Target, the toxin Doc from Myxococcia: MSDPLFLDVDDVLLIHEEQLATYGGAAGIRDIGLLESAVAMPRASAGGELAHEDLFAMAAAYAFHIAQNQPFVDGNKRTGLLAAIVFLDLNGISISDPAGGLYDAMIAVAERRLDKAALATQFRHLAAGFGGA

Starting binder, a 94-residue miniprotein: MSKRIAYLKLYKAFRAVVAEGNEELIEKLKEGRKKGRSPVEVFEEYFEEKEGSAATEAARKLRSLLRRLRDAGFSEEFLARVFNFFLNAEEILQ

Modelled complex:
Amino acid sequence: MSDPLFLDVDDVLLIHEEQLATYGGAAGIRDIGLLESAVAMPRASAGGELAHEDLFAMAAAYAFHIAQNQPFVDGNKRTGLLAAIVFLDLNGISISDPAGGLYDAMIAVAERRLDKAALATQFRHLAAGFGGA
Amino acid sequence: MSKRIAYLKLYKAFRAVVAEGNEELIEKLKEGRKKGRSPVEVFEEYFEEKEGSAATEAARKLRSLLRRLRDAGFSEEFLARVFNFFLNAEEILQ
Repeated sequence: MSDPLFLDVDDVLLIHEEQLATYGGAAGIRDIGLLESAVAMPRASAGGELAHEDLFAMAAAYAFHIAQNQPFVDGNKRTGLLAAIVFLDLNGISISDPAGGLYDAMIAVAERRLDKAALATQFRHLAAGFGGA
Repeated sequence: MSKRIAYLKLYKAFRAVVAEGNEELIEKLKEGRKKGRSPVEVFEEYFEEKEGSAATEAARKLRSLLRRLRDAGFSEEFLARVFNFFLNAEEILQ
């Protein structure tokens, strides 16, 4: 597998700006260090190995850590989710969510009821065309 | 210009089209997707049919960006893939 095309902080800032323009909410970065930390997680390594095993785990890391770190005043869940699906698509994986469950999953992540591995599993299912099971 | 930067510039331009409420264009893109048509072709046909009368500033800017990216060597396949993603993302985030 070739190296993934990762999103950096400026990419996530653009995503945040555009989702606020569409869905509303207060502008602003609450903590730039929390944003930098969240954006670094998808490429994190430990012991010389990537901490995230595939593109879905990396996408889940974007969504999970942005939503949990809450680096923005508003739009953390939507920004995290959009960053994840942009990352997947940029790397050749399209997903669809006909059952509409991904936003509810982001609420669960923010409420600490859904972990990163479970979110990755959800992305894998949706890429296979299997939504809402 | 890198693939990543081109991708995100197209994303920003497409979101502006959505924000201006270009409902007829969005519907035509979705219909074309169901029929397996290139979304770039559907977008360009929209302008041919609507020449000057229904095009918004956001739609004109997106068209101009597409021309610049083609001139910079980005393939039609890349452009089509990015458009299809934006339709999918619109559905996911509703």

The site on Doc was largely helical. One side ran from D11 through L14, I15 and E18 to T22 and Y23. The other offered a hydrophobic stretch of L81, L82, I85, V86 and L90, with R78 and D89 among them and a loop around D97 beyond. The binder met this surface with its first and fifth helices.

All structures and binding effects described here came from computational prediction, not from experiments. Each step swapped one or two binder residues in the incumbent, the best design up to that point.

## Step 1: Y7K

Binder Y7, in helix 1, lay against target V86, D89 and L90 and hydrogen-bonded to D89. Replacing it with lysine was predicted to diminish binding greatly. The variant could not be placed on the target with confidence, so the reason is conjecture: lysine could pair with D89 but would poorly replace a ring on the hydrophobic surface.

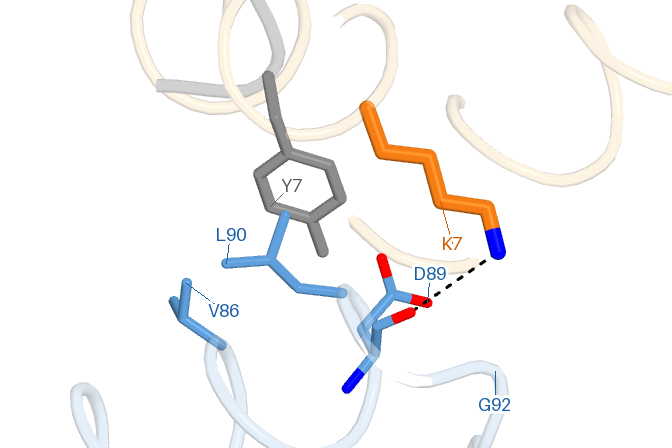
Y7K near target V86, D89 and L90, with the old side chain gray, the new one orange and target residues blue. Here and below, any dashes link polar atoms that lie close in one sampled model; the text counts only contacts that most of the models share.

## Step 2: R15N

Further along helix 1, R15 touched and hydrogen-bonded to target T22. With asparagine there, computed binding went up, and this became the incumbent. N15 kept the bond to T22 and added one to the backbone of target E18, while binder Y11 gained contact with target I15. A short polar side chain probably let the helices fit together better.

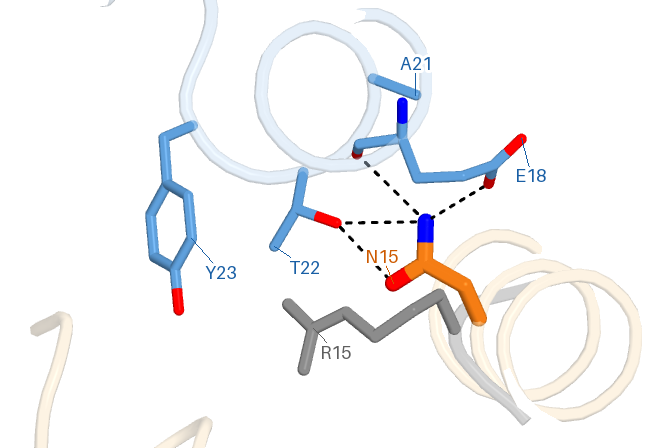
R15N with target E18, A21, T22 and Y23.

## Step 3: L8A and Y11M

In helix 1, L8 touched target D11, and Y11 spread across target L14, I15, E18 and L82. The double swap was a far poorer predicted binder. A8 touched target L14 instead, and M11 kept the tyrosine's partners except L82. Less hydrophobic bulk at the interface is a plausible cause, though the two swaps cannot be separated.

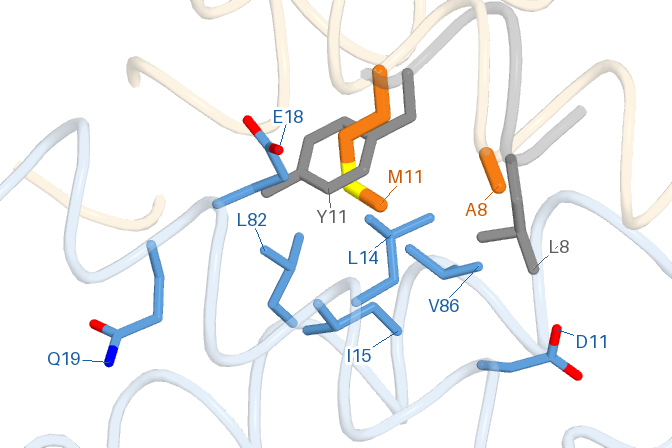
L8A and Y11M with target D11, L14, I15, E18 and L82.

## Step 4: R81W and A89R

In helix 5, R81 formed a salt bridge with target D89 and hydrogen bonds to target D89, G92 and S94. Binder A89 only grazed target Y23, L82 and I85. Computed binding fell steeply with the two swaps. W81 still bonded to D89 but merely touched G92 and S94, and R89 just brushed target T22. Either a bulky ring at a polar edge or a charge near hydrophobic surface could have been responsible.

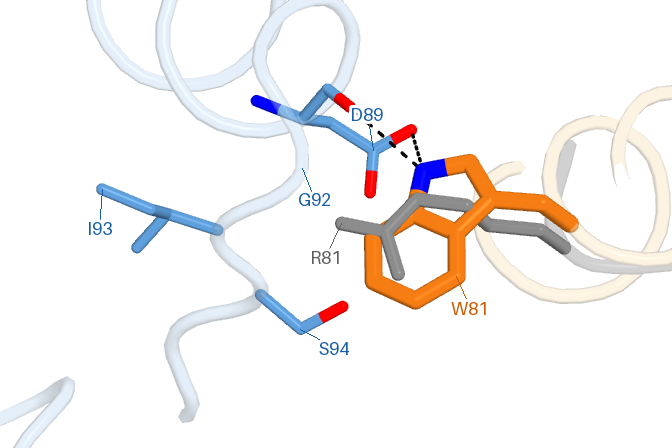
R81W with target D89, G92 and S94.

## Step 5: Y7T

Threonine replaced the tyrosine that covered target V86, D89 and L90. This was predicted to diminish binding sharply. T7 reached only L90, apparently too short to cover V86 or bond to D89.

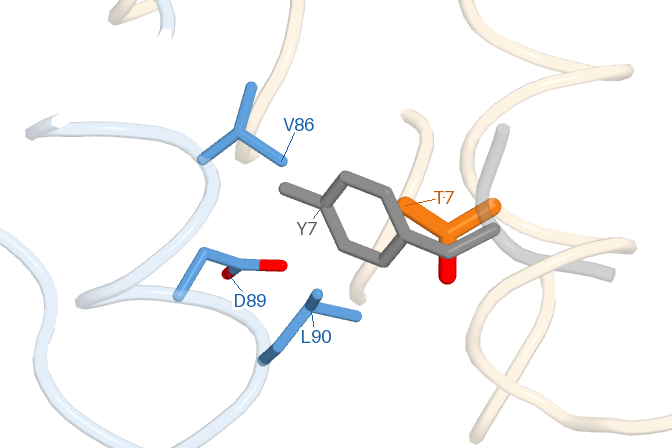
Y7T with target V86, D89 and L90.

## Step 6: L93Y

Near the end of helix 5, L93 nestled among target Y23, R78, L81 and L82, with a backbone hydrogen bond to R78. Tyrosine made a much poorer predicted binder. It kept Y23 and L82 and bonded to the L82 backbone, but lost R78 and L81. Accommodating its hydroxyl may have pulled the side chain out of a mostly nonpolar recess.

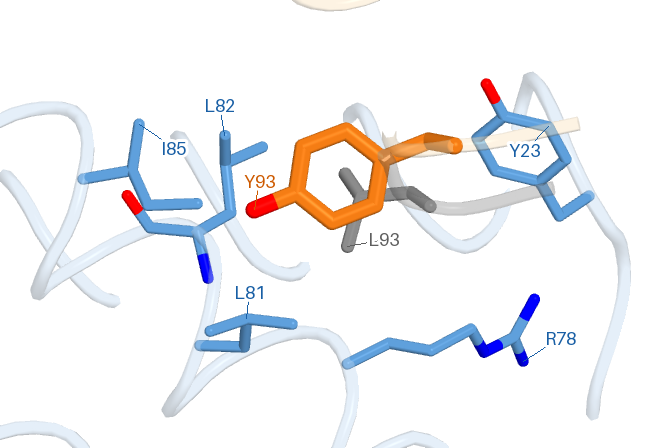
L93Y with target Y23, R78, L81 and L82.

## Step 7: Y7H

Histidine was next to take the place of Y7 against target V86, D89 and L90. Computed binding went down, though less than with lysine or threonine. H7 still touched V86 and L90 and bonded to D89, suggesting that a smaller, more polar ring could do part of the tyrosine's job.

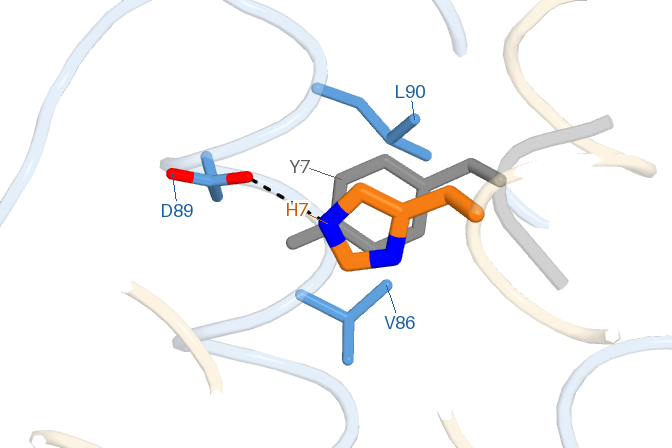
Y7H with target V86, D89 and L90.

## Step 8: A19R and R81Q

Binder A19, in helix 1, had no consistent partner, while R81 engaged target D89, G92 and S94. Together the swaps were predicted to boost binding, and both were carried forward. R19 formed a salt bridge with target E18, touched A21 and bonded to T22. Q81 gave up the salt bridge but hydrogen-bonded to the side chain and backbone of target D89. This step alone could not show which swap mattered.

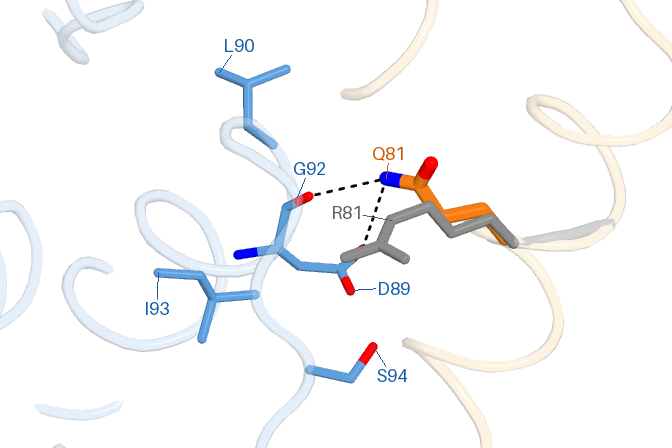
R81Q with target D89, G92 and S94.

## Step 9: E90I

Binder E90, in helix 5, made only glancing contact with target Y23. Isoleucine gave a better predicted binder and the new incumbent. Its own contact was just as marginal, but binder Y11 now reached target V86, binder V18 met target T22, and binder N88 bonded to the backbone of target I95. The benefit was probably indirect, perhaps a change in how helix 5 sat.

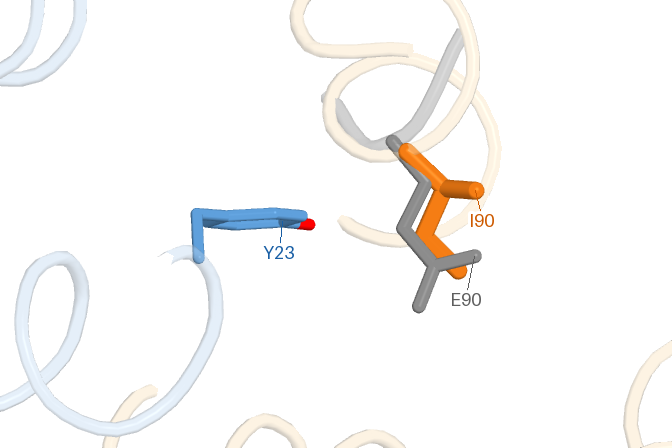
E90I with target Y23.

## Step 10: Q81R and L93F

Q81 was hydrogen-bonded to target D89, and L93 touched target Y23, R78 and L82. With arginine and phenylalanine in their places, computed binding dropped. R81 regained the salt bridge and F93 added target L81, while binder N15 lost its bond to target T22. The contacts did not reveal which swap was costly.

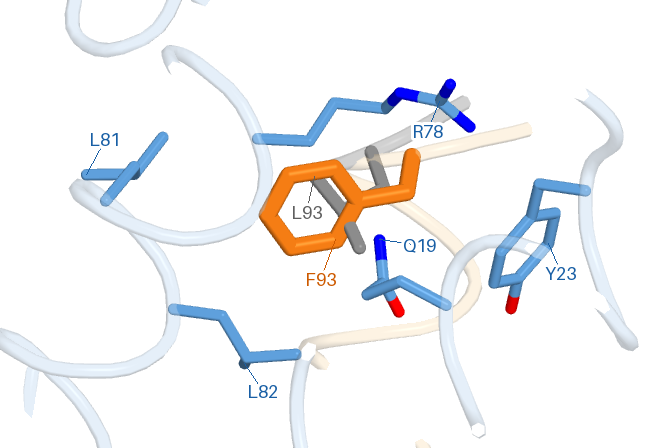
L93F with target Y23, R78, L81 and L82.

## Step 11: L93F

This time only L93, among target Y23, R78 and L82, was swapped. Predicted binding was essentially unchanged, and the incumbent stayed. F93 kept those partners and added target Q19 and L81. The recess evidently tolerated a ring, which pointed to the hydroxyl as the trouble in step 6. It also implicated Q81R in step 10, despite its salt bridge.

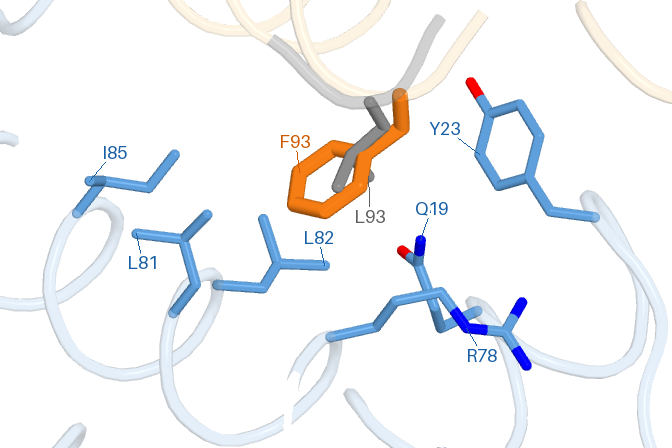
L93F with target Q19, Y23, R78, L81 and L82.

## Step 12: K12L

Binder K12, in helix 1, rested against target E18. Leucine there was predicted to diminish binding. It touched target L14 as well as E18, but binder Y11 lost target L14 and I15. The leucine may have displaced its neighbor, and it also removed a positive charge beside an acidic residue.

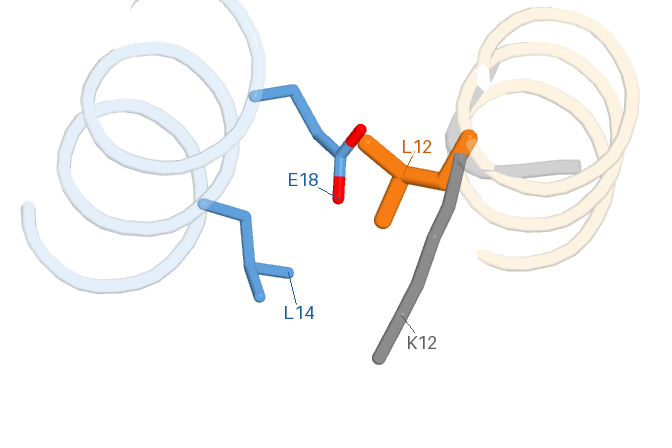
K12L with target L14 and E18.

## Step 13: N15M and I92N

N15 touched target E18 and bonded to T22, while I92, in helix 5, leaned on target D97. The pair of swaps yielded a poorer predicted binder. M15 reached target E18, T22 and Y23 but made no hydrogen bond, and N92 only skimmed the target loop from S96 to P98. Either loss could have mattered.

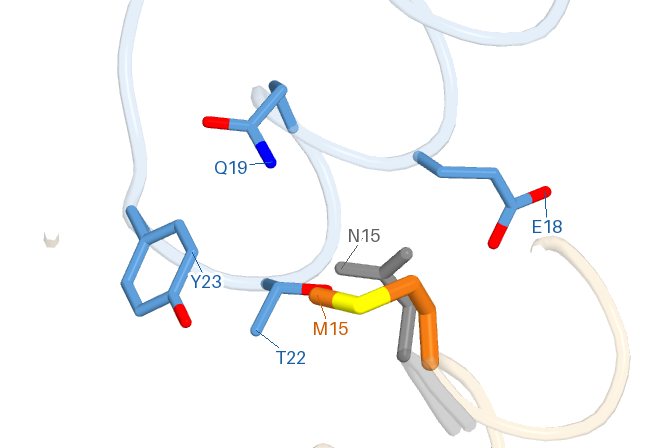
N15M with target E18, T22 and Y23.

## Step 14: Y7N

Asparagine was substituted for Y7, still lying across target V86, D89 and L90. Computed binding went down a long way. N7 kept a hydrogen bond to D89 and touched L90, but missed V86. The bond alone was apparently not enough without a ring covering the hydrophobic surface.

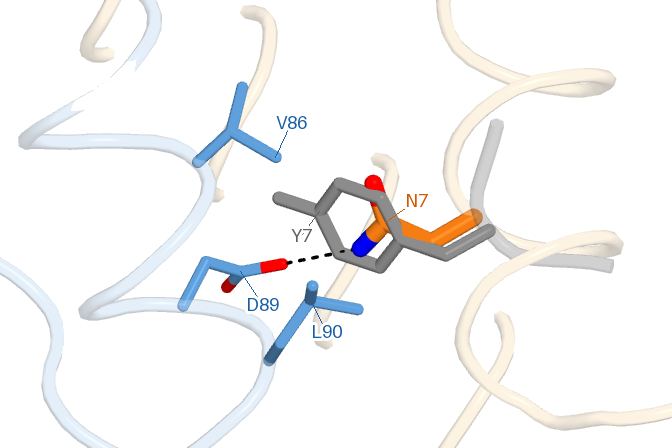
Y7N with target V86, D89 and L90.

## Step 15: R19A

R19, with its salt bridge to target E18 and contacts with A21 and T22, was returned to alanine. Computed binding held about level, and the incumbent kept its arginine. A19 touched only A21, while binder N15 picked up hydrogen bonds to E18, perhaps compensating. The arginine thus looked dispensable, making R81Q the likelier source of the gain in step 8.

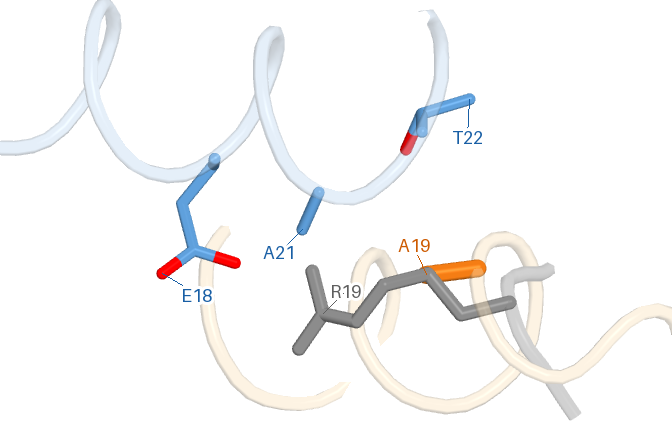
R19A with target E18, A21 and T22.

## Step 16: E91K

Binder E91, in helix 5, sat against target P98. Reversing its charge was predicted to diminish binding. K91 touched the same proline and nothing else shifted, so the contacts offered no explanation.

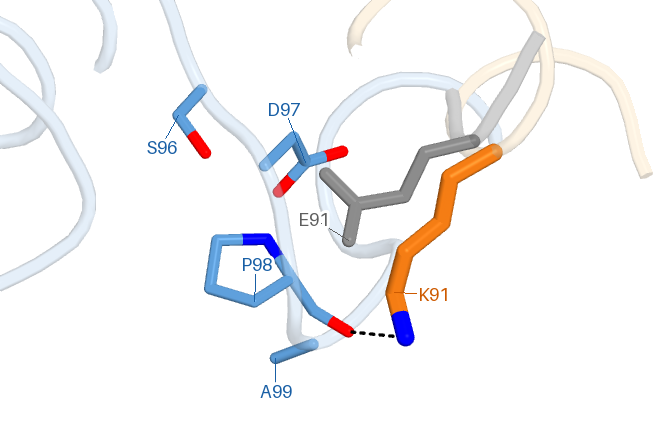
E91K with target S96, D97 and P98.

## Step 17: Y7K and L8R

Y7 covered target V86, D89 and L90, and its neighbor L8 touched target D11. Making both basic produced a far poorer predicted binder. K7 formed a salt bridge with target D89 and R8 with D11, but position 7 lost V86 and L90. Since Y7K had been very costly alone, the missing ring could have accounted for this, leaving the effect of L8R unknown.

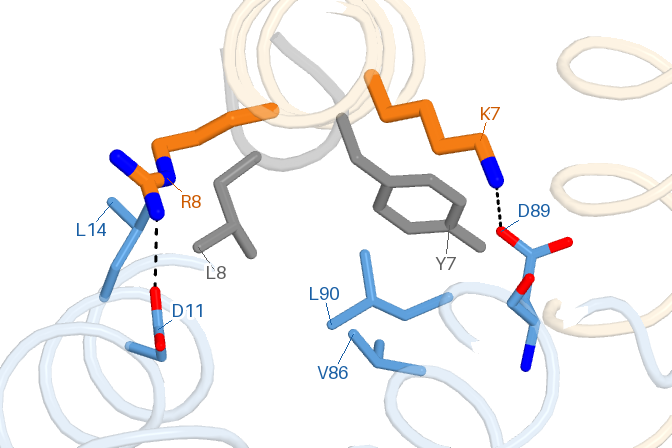
Y7K and L8R with target D11, L14, V86, D89 and L90.

## Step 18: N15R

N15, beside target E18 and bonded to T22, went back to the original arginine. Computed binding fell heavily. R15 preserved both interactions, but binder Y11 lost target L14, I15 and V86 and touched L82 instead. As step 2 had hinted, the long side chain probably disturbed the fit of helix 1.

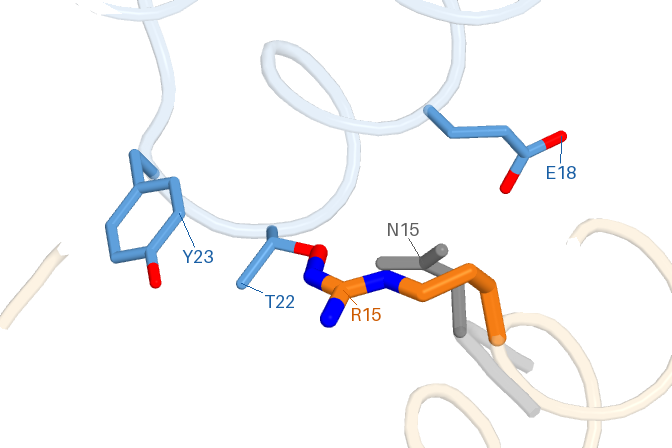
N15R with target E18, T22 and Y23.

## Step 19: R19Y

Tyrosine replaced R19, which engaged target E18, A21 and T22. The result was a poorer predicted binder. Y19 touched only A21, but so had alanine at no real cost, so the lost salt bridge was an unlikely explanation. A rigid ring may have fitted this edge awkwardly.

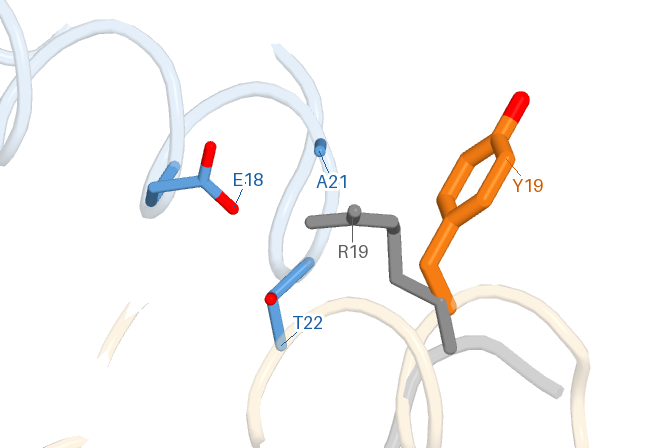
R19Y with target E18, A21 and T22.

## The resulting design

The best design was the incumbent from step 9, carrying R15N, A19R, R81Q and E90I. It was a far better predicted binder than the start, with a confidently modelled interface.

Its sequence: MSKRIAYLKLYKAFNAVVREGNEELIEKLKEGRKKGRSPVEVFEEYFEEKEGSAATEAARKLRSLLRRLRDAGFSEEFLAQVFNFFLNAIEILQ

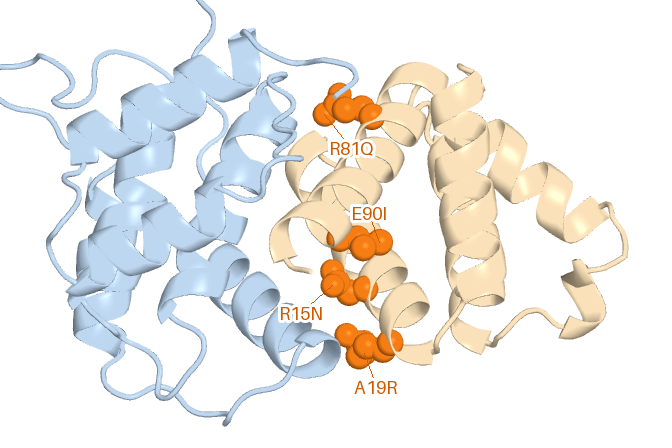
The final complex, with the target pale blue, the binder pale orange and side chains that differ from the start as orange spheres.

## What the predictions favor

The predictions favored hydrophobic coverage of Doc's helices, edged by neutral hydrogen bonds. The clearest requirement was tyrosine at binder position 7, covering target V86 and L90 while bonding to D89. Histidine was a partial substitute, and lysine, threonine and asparagine were very poor ones. Binder Y11 over target L14 and I15, and binder F85 over target I85 and V86, extended that coverage, although Y11 was changed only alongside L8 and F85 was never tested. Binder position 93 suited leucine or phenylalanine, but not tyrosine, among target Y23, R78 and L82.

Around this core, the predictions preferred asparagine at binder position 15, facing target E18 and T22, and apparently glutamine at 81, facing target D89. On the binder they also favored isoleucine over glutamate at 90, lysine over leucine at 12 and glutamate over lysine at 91, while position 19 accepted arginine or alanine better than tyrosine. The main thing to avoid was trading a good fit for a charge pair: salt bridges to Doc's acidic residues looked attractive but did not reliably raise computed binding.